User: What surface does this antibody Fv cover on its target, the 1,4-alpha-glucan (glycogen) branching enzyme of Enterobacteriaceae?

Target sequence: MSNRIDKDVINALIAGHFADPFSVLGMHYTDAGLEVRALLPDATDVWVIEPKTGRKVGKLECLDSRGFFSGVLPRRKNPFRYQLAVTWHGQQNLN

Starting design: VH: QVHLVQSGAEVKKPGASVKVSCKASGYTFTGYEIHWVRQAPGQRLEWMGWIDMDTGVTRYSQKFQDRVTITRDTSASTAYMELSSLRSEDTAVYYCALLFMDDDGGITVIWGQGTMVTVSS VL: DIVMTQSPDSLAVSLGERATINCKSSQNLSDPDLDDIPLAWYQQKPGQPPKLLFYWVSDRASGVPDRFSGSGSGTDFTLTISSLQAEDVAVYYCHQDLNIPGTFGGGTKVEIK

The predicted pose of the binder on its target:
């Protein structure tokens, strides 16, 4: 499911008109595995971080240049608490 | 084809500090970590801490937390490990190791050549 | 800290014969948040830095010959060299990365008989 999010859903999310944004955003089980989706306008790189170690556990792909990001986390089958390490346009080493 | 090159051997007196550099050269991954691991003569490997080269986030072994500082210079692709208040038991080879996980969860670990630090009075 | 205990401390094996190295952790290395067990094997030749052989117990690092295999679960792990070659003379370390600090075993020295 990681690359099959309906464009109309993305448009509605970006416009703020989607009634149930958390049915798409956040961490979800999909046929491809455990997936994380985020809306981060102006972000250029997004990594999922495991808080207890501070380590990167997966990278999100930019699926829409307006800031819709999604990615499947390798080797993870159960939901867990996570953070996002985000690089914004014109900024480096953000935390 | 990544190489880690560490600074040269050091001889220090007790109470001094040492700062070891670790430069990544050749093709480098994005989003990699640099770990510091030491090995005293005849002893096992001992993890000291790591730094994320993109974010600057660090984590330290509790054993070393009061004496070790890990930093980086992103423009030089270089990490540094500084150990203060040196003691004779700090005599060891100090390694840096690059750790990278790819999109499939595959792990790459590349080690520097090691830096011998000798602490003697 | 998780204690990693290797056996034997040293091992002499004839060329072409099997070498078996055991590693035992002081606690179960399984984690409900992980699909795989964070157990690795490293090879260290005299005067050289360590080299990764396996991660996630049995996942082979790039360039590691097929004669090497990693296995195990829970607290008990094994590195096997099916047909020892001269270039395999080294010290082998297991390593766990479940908790900070990650810890290494005491090493197993493999020699030619």
């Amino acid at each position: 499911m990681s690359n099959r999010i309906d464009k109309d859903v993305i448009n509605a999310l970006i416009a703020g008109h989607f009634a149930d944004p958390f049915s798409v955003l956040g961490m979800h089980y999909t046929d491809a595995g455990l997936e994380v989706r985020a809306l981060l306008p102006d972000a250029t790189d997004v990594w999922v971080i495991e808080p207890k170690t501070g380590r990167k556990v997966g990278k999100l792909e930019c699926l829409d240049s307006r800031g819709f990001f999604s990615g499947v986390l390798p080797r993870r089958k159960n939901p867990f608490r996570y953070q996002l390490a985000v690089t914004w346009h014109g900024q480096q080493n953000l935390n | 084809q990544v190489h880690l090159v560490q600074s040269g051997a050091e001889v220090k007196k007790p109470g001094a500090s040492v700062k070891v550099s670790c430069k990544a050269s050749g093709y480098t991954f994005t989003g990699y970590e640099i770990h510091w691991v030491r090995q005293a003569p005849g002893q096992r490997l001992e993890w000291m801490g790591w730094i994320d080269m993109d974010t600057g986030v660090t984590r330290y072994s509790q054993k070393f937390q009061d004496r070790v500082t890990i930093t980086r210079d992103t423009s030089a692709s270089t990490a540094y490990m500084e150990l203060s208040s040196l003691r004779s038991e700090d005599t060891a080879v100090y390694y840096c190791a690059l750790l990278f996980m790819d999109d499939d969860g595959g792990i790459t670990v590349i080690w520097g050549q090691g830096t011998m630090v000798t602490v003697s009075s | 800290d998780i204690v990693m205990t290797q056996s034997p401390d040293s091992l002499a094996v004839s060329l072409g014969e099997r070498a078996t190295i055991n590693c035992k952790s002081s606690q179960n290395l399984s984690d409900p948040d992980l699909d795989d067990i964070p157990l690795a094997w490293y090879q260290q030749k005299p005067g050289q830095p360590p080299k990764l052989l396996f991660y996630w117990v049995s996942d082979r690092a790039s360039g590691v010959p097929d004669r090497f295999s990693g296995s195990g679960s829970g607290t008990d792990f094994t590195l096997t060299i099916s047909s020892l070659q001269a270039e395999d003379v080294a010290v082998y370390y297991c390593h766990q990365d479940l908790n900070i600090p990650g810890t290494f075993g005491g090493g197993t020295k493999v020699e030619i008989k």

Advisor: It covers a basic patch of strand and loop, centred on the target's Arg55, Lys56 and Arg75. Numbering is sequential along each chain. All structures and outcomes here are computed, with no experimental confirmation. The starting design is the first reference.

User: Does a mutant with tyrosine in place of heavy-chain Trp50 and glycine in place of heavy-chain Thr55 improve on the reference?

Advisor: No, predicted binding declines. Trp50 lies against the target's Gly54 and Arg55, while Thr55 grazes its Ala85. The mutant cannot be placed reliably, so losing the broad indole surface is only a possible cause.

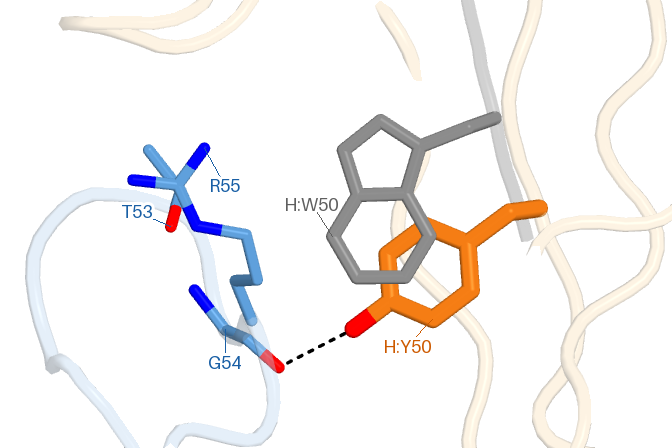
Tyrosine in place of heavy-chain Trp50, near target Gly54 and Arg55, with the old side chain gray, the new one orange and target residues blue. In every panel, a dashed line is a polar contact in that particular model; the text goes by what most predictions agree on, which may be fewer bonds.

User: Would isoleucine in place of heavy-chain Asp54, with glutamate in place of light-chain Asp36, be an improvement?

Advisor: No, it is a predicted setback. These aspartates form salt bridges with the target's Lys56 and Arg75, respectively. Isoleucine cannot pair with a charge, and glutamate alters the reach, but the mutant's position is too uncertain to show what matters.

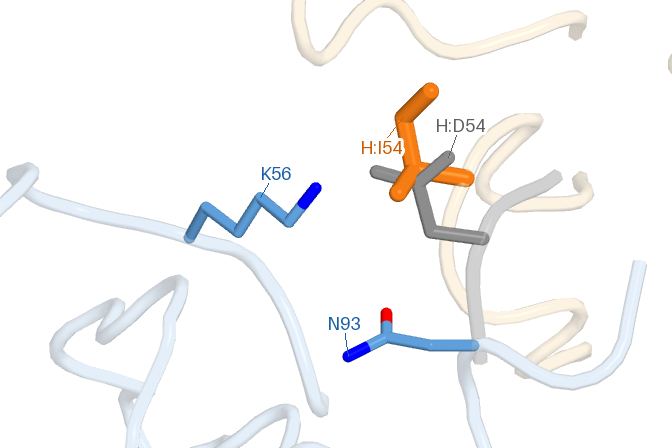
Isoleucine in place of heavy-chain Asp54, near target Lys56 and Asn93.

User: Do aspartate in place of heavy-chain Thr55 and tryptophan in place of heavy-chain Met101 compromise binding?

Advisor: Yes, they are predicted to. Met101, in CDR-H3, rests on the target's Val57, and Thr55 is peripheral. A rigid indole may fit poorly where flexible methionine sits, though no dependable arrangement emerges to confirm this.

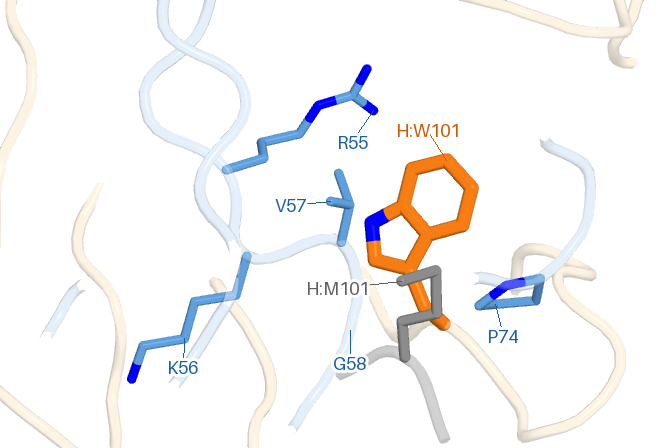
Tryptophan in place of heavy-chain Met101, near target Val57 and Pro74.

User: Do tyrosine in place of heavy-chain His35 and leucine in place of heavy-chain Asp103 make the binder stick better?

Advisor: No, modelled binding gets worse. His35 only brushes the target's Arg55, and Asp103 its Lys59 and Pro74. The mutant has no trustworthy placement, and such faint contacts do not explain the loss.

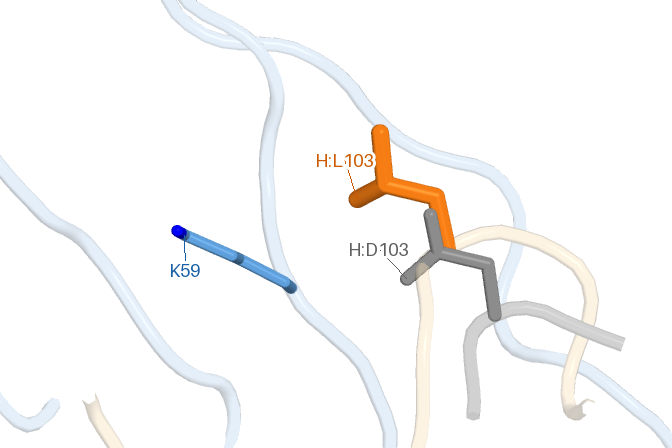
Leucine in place of heavy-chain Asp103, near target Lys59.

User: Where does the mutant with proline in place of heavy-chain Asp54 and isoleucine in place of heavy-chain Asp103 stand?

Advisor: Far behind the reference in predicted binding, and its position is unresolved. Proline removes the charge that pairs with target Lys56 and could distort CDR-H2. Isoleucine removes another acid facing this basic surface, so either may contribute.

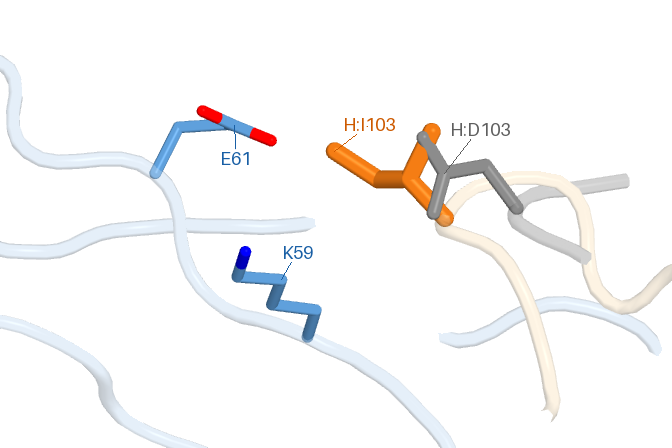
Isoleucine in place of heavy-chain Asp103, near target Lys59 and Glu61.

User: Has binding improved with serine in place of heavy-chain Thr55 and serine in place of light-chain Leu34?

Advisor: No, computed binding has declined. Leu34, in CDR-L1, leans on the target's Arg76, and serine offers little nonpolar surface for that job. With two changes and no clear placement, this remains a guess.

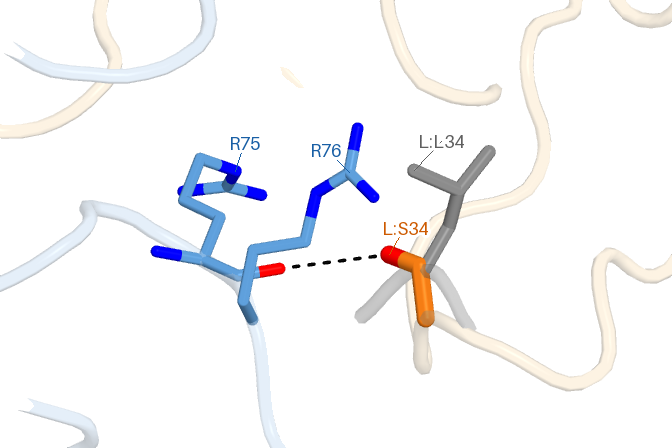
Serine in place of light-chain Leu34, near target Arg75 and Arg76.

User: Would swapping to serine in place of heavy-chain Leu99 and leucine in place of light-chain Pro32 help?

Advisor: No, the prediction is a lateral move, so the reference stays. Ser99 gives up a faint contact with target Arg55, while light-chain Ile100 gains one with target Thr53. Leu32 keeps proline's hydrogen bond to target Asn78, which uses the binder's backbone and so need not depend on the side chain.

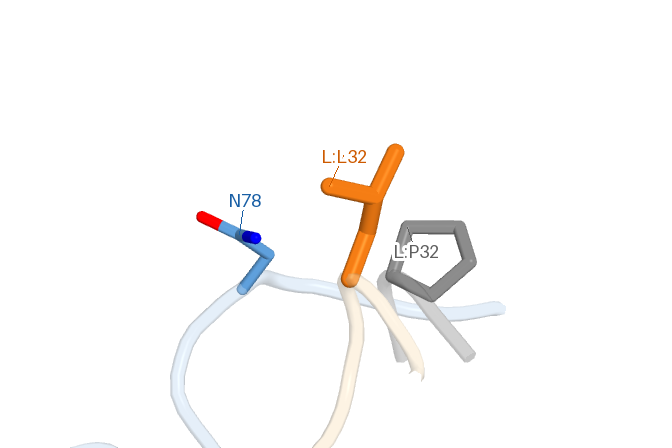
Leucine in place of light-chain Pro32, near target Asn78.

User: Does tyrosine in place of heavy-chain Leu99, on its own, compromise binding?

Advisor: No, it is a predicted improvement, and this mutant becomes the reference. Leucine hardly reaches the target's Arg55, whereas tyrosine lies against it, probably because a larger, aromatic side chain suits arginine's flat, charged end. Heavy-chain Asp104 also gains a backbone hydrogen bond to target Arg75.

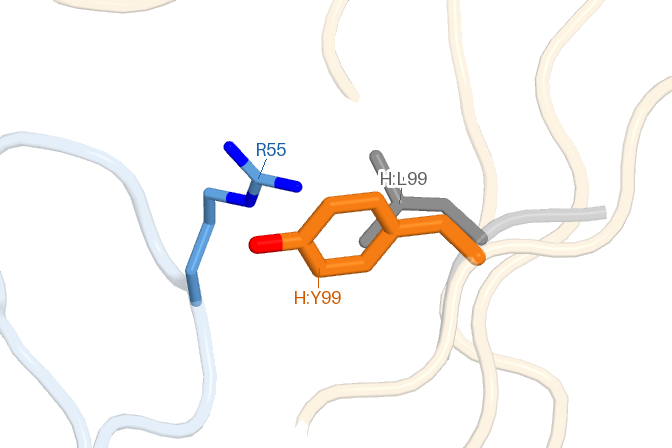
Tyrosine in place of heavy-chain Leu99, near target Arg55.

User: Do histidine in place of heavy-chain Asp104 and valine in place of light-chain Leu34 strengthen binding?

Advisor: No, they are expected to weaken it. His104 loses the backbone hydrogen bond to target Arg75. Val34 still meets target Arg76 but lacks leucine's backbone hydrogen bond to target Lys77. A repulsion between heavy-chain Asp103 and target Glu61 also disappears, apparently without compensating.

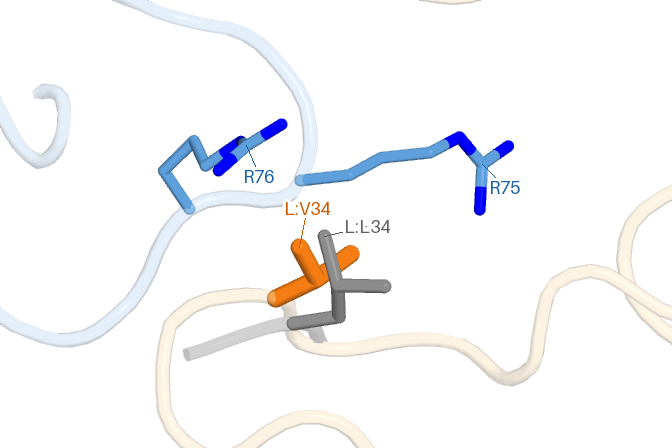
Valine in place of light-chain Leu34, near target Arg75 and Arg76.

User: Where does tryptophan in place of heavy-chain Gly105 leave the design?

Advisor: Far behind the reference, by prediction. Glycine skims the target's Pro74 and Arg75. Tryptophan presses against Pro74, and heavy-chain Arg59 gains a hydrogen bond to the backbone of target Pro51. However, heavy-chain Met101 leaves target Val57, and heavy-chain Asp104 loses its bond to Arg75. The bulk probably displaces CDR-H3.

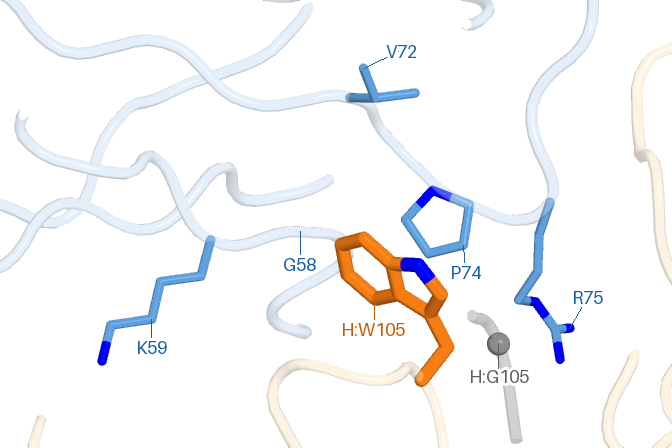
Tryptophan in place of heavy-chain Gly105, near target Pro74 and Arg75.

User: Is binding improved by asparagine in place of heavy-chain Arg59 and asparagine in place of light-chain Asp36?

Advisor: No, predicted binding declines. Asn59 preserves the hydrogen bond to the backbone of target Thr53, while Asn36 trades the salt bridge with target Arg75 for a hydrogen bond. Light-chain Asp33 gains a hydrogen bond to target Asn78, and heavy-chain Asp104 loses its own to Arg75. These exchanges single out no cause.

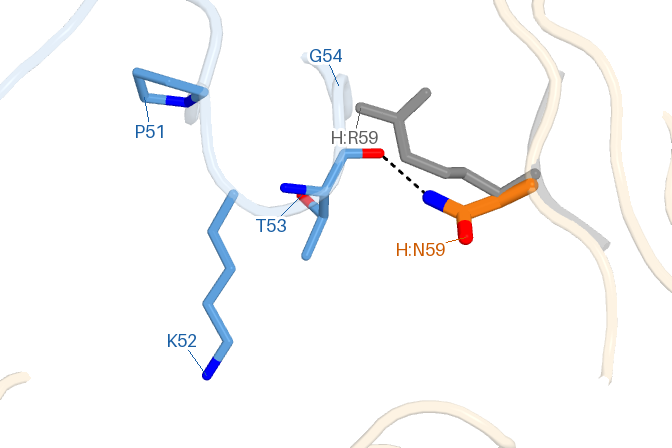
Asparagine in place of heavy-chain Arg59, near target Pro51 and Thr53.

User: Would asparagine in place of heavy-chain Thr55, with glycine in place of light-chain Asp36, be a step up?

Advisor: Yes, it is a modelled improvement and the new reference. Asn55, like threonine, only grazes target Lys56, and Gly36 gives up the salt bridge to target Arg75. Light-chain Asp33 gains a hydrogen bond to target Asn78, and light-chain Asp35 a backbone one to Arg75, while backbone bonds from heavy-chain Asp104 and light-chain Leu34 disappear. Glycine may let CDR-L1 resettle, but neither change can take the credit alone.

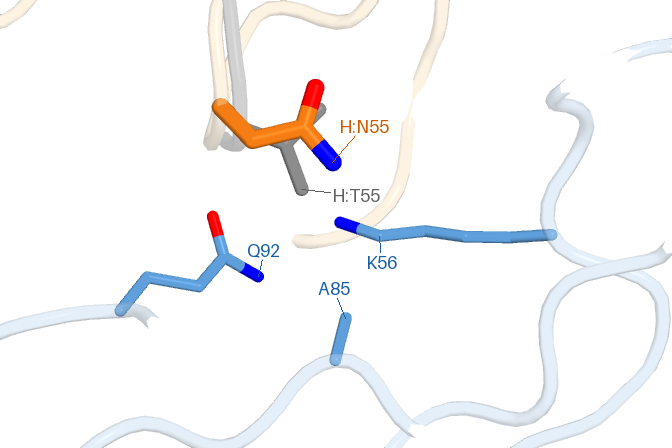
Asparagine in place of heavy-chain Thr55, near target Lys56, Ala85 and Gln92.

User: Do aspartate in place of heavy-chain Glu33 and valine in place of heavy-chain Asp103 compromise binding?

Advisor: Yes, in the prediction they do. The shorter Asp33 loses glutamate's salt bridge with target Arg55, and heavy-chain Tyr99 also comes away from that arginine. Val103 makes closer contact with target Lys59, seemingly too little to make up for it.

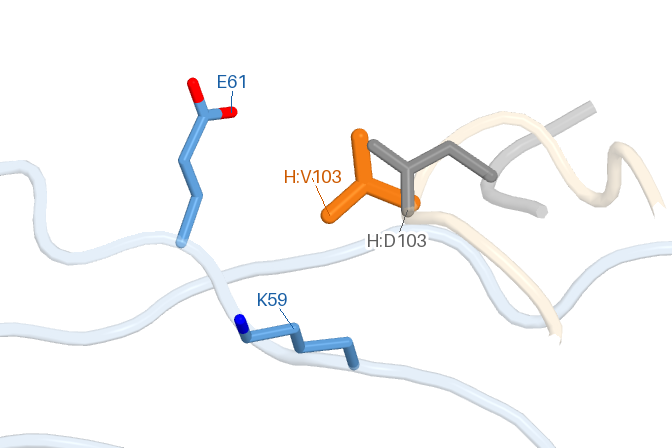
Valine in place of heavy-chain Asp103, near target Lys59 and Glu61.

User: Do arginine in place of heavy-chain Met53 and leucine in place of heavy-chain Met101 make it stick better?

Advisor: Yes, predicted binding improves, and this mutant takes over as the reference. Neither residue at position 53 holds a lasting target contact. Leu101 stays on target Val57 but lets go of Pro74. Heavy-chain Asp54 and Asn55 now meet target Gln92, with Asn55 hydrogen bonding to it. The benefit may therefore be indirect, and could come from either change.

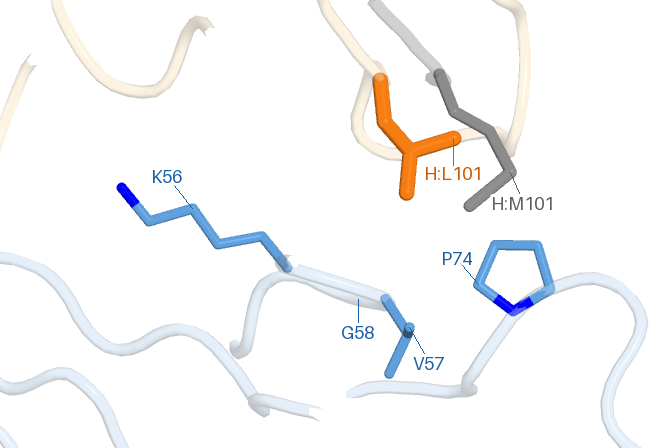
Leucine in place of heavy-chain Met101, near target Val57 and Pro74.

User: How does the mutant with glutamine in place of heavy-chain Arg59 and histidine in place of light-chain Trp56 compare?

Advisor: It is predicted to fall far behind the reference, with no reliable placement. Arg59 hydrogen bonds to the backbone of target Pro51 and Thr53, and Trp56 lies against target Arg75. Both replacements are smaller, so support may weaken on two sides of the patch.

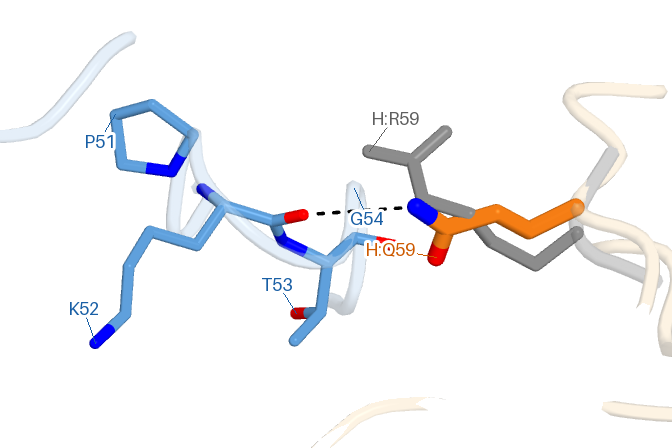
Glutamine in place of heavy-chain Arg59, near target Pro51 and Thr53.

User: Does aspartate in place of heavy-chain Glu33, by itself, improve binding?

Advisor: No, computed binding declines. This time the salt bridge with target Arg55 survives, but heavy-chain Asp54 and Asn55 lose target Gln92. Both Asp33 mutants suggest that the shorter acid struggles to reach Arg55 while preserving other contacts.

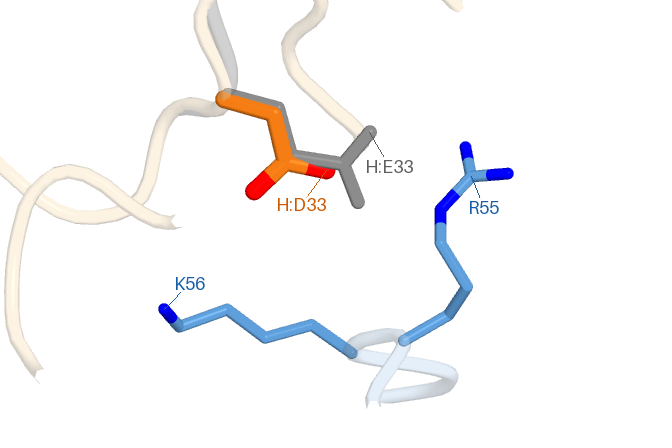
Aspartate in place of heavy-chain Glu33, near target Arg55 and Lys56.

User: Which design is best overall?

Advisor: The one carrying heavy-chain Arg53, Asn55, Tyr99 and Leu101 with light-chain Gly36. It is predicted to bind far better than the start, with a confidently modelled interface.

Its sequence: VH: QVHLVQSGAEVKKPGASVKVSCKASGYTFTGYEIHWVRQAPGQRLEWMGWIDRDNGVTRYSQKFQDRVTITRDTSASTAYMELSSLRSEDTAVYYCALYFLDDDGGITVIWGQGTMVTVSS VL: DIVMTQSPDSLAVSLGERATINCKSSQNLSDPDLDGIPLAWYQQKPGQPPKLLFYWVSDRASGVPDRFSGSGSGTDFTLTISSLQAEDVAVYYCHQDLNIPGTFGGGTKVEIK

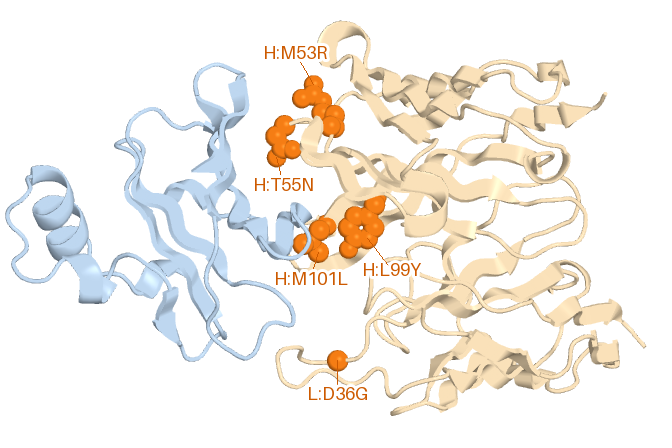
The whole final complex, with the target pale blue, the binder pale orange and side chains that differ from the start as orange spheres.

User: What does this target want from a binder?

Advisor: The predictions favor acids and aromatics around its basic residues. Target Arg55 pairs with heavy-chain Glu33 and light-chain Asp97, with heavy-chain Trp50 and Tyr99 alongside. Target Lys56 takes heavy-chain Asp52 and Asp54, while target Arg75 takes light-chain Asp35, Trp56 and Asp59. Not every salt bridge is needed, since light-chain Asp36 is gone.

Nonpolar heavy-chain Phe100 and Leu101 and light-chain Leu34 cover target Trp47, Val57 and Arg76, respectively. At the edges, polar heavy-chain Asn55 and Arg59 hydrogen bond to target Gln92 and the backbone of Pro51 and Thr53.

The clearest lessons come from single changes in the heavy chain: the predictions favor tyrosine at 99, and argue against shortening Glu33 or putting tryptophan in place of Gly105. More tentatively, from paired changes, they disfavor nonpolar replacements for heavy-chain Asp54 and Asp103, and smaller residues for heavy-chain Trp50 and Arg59 or light-chain Leu34 and Trp56.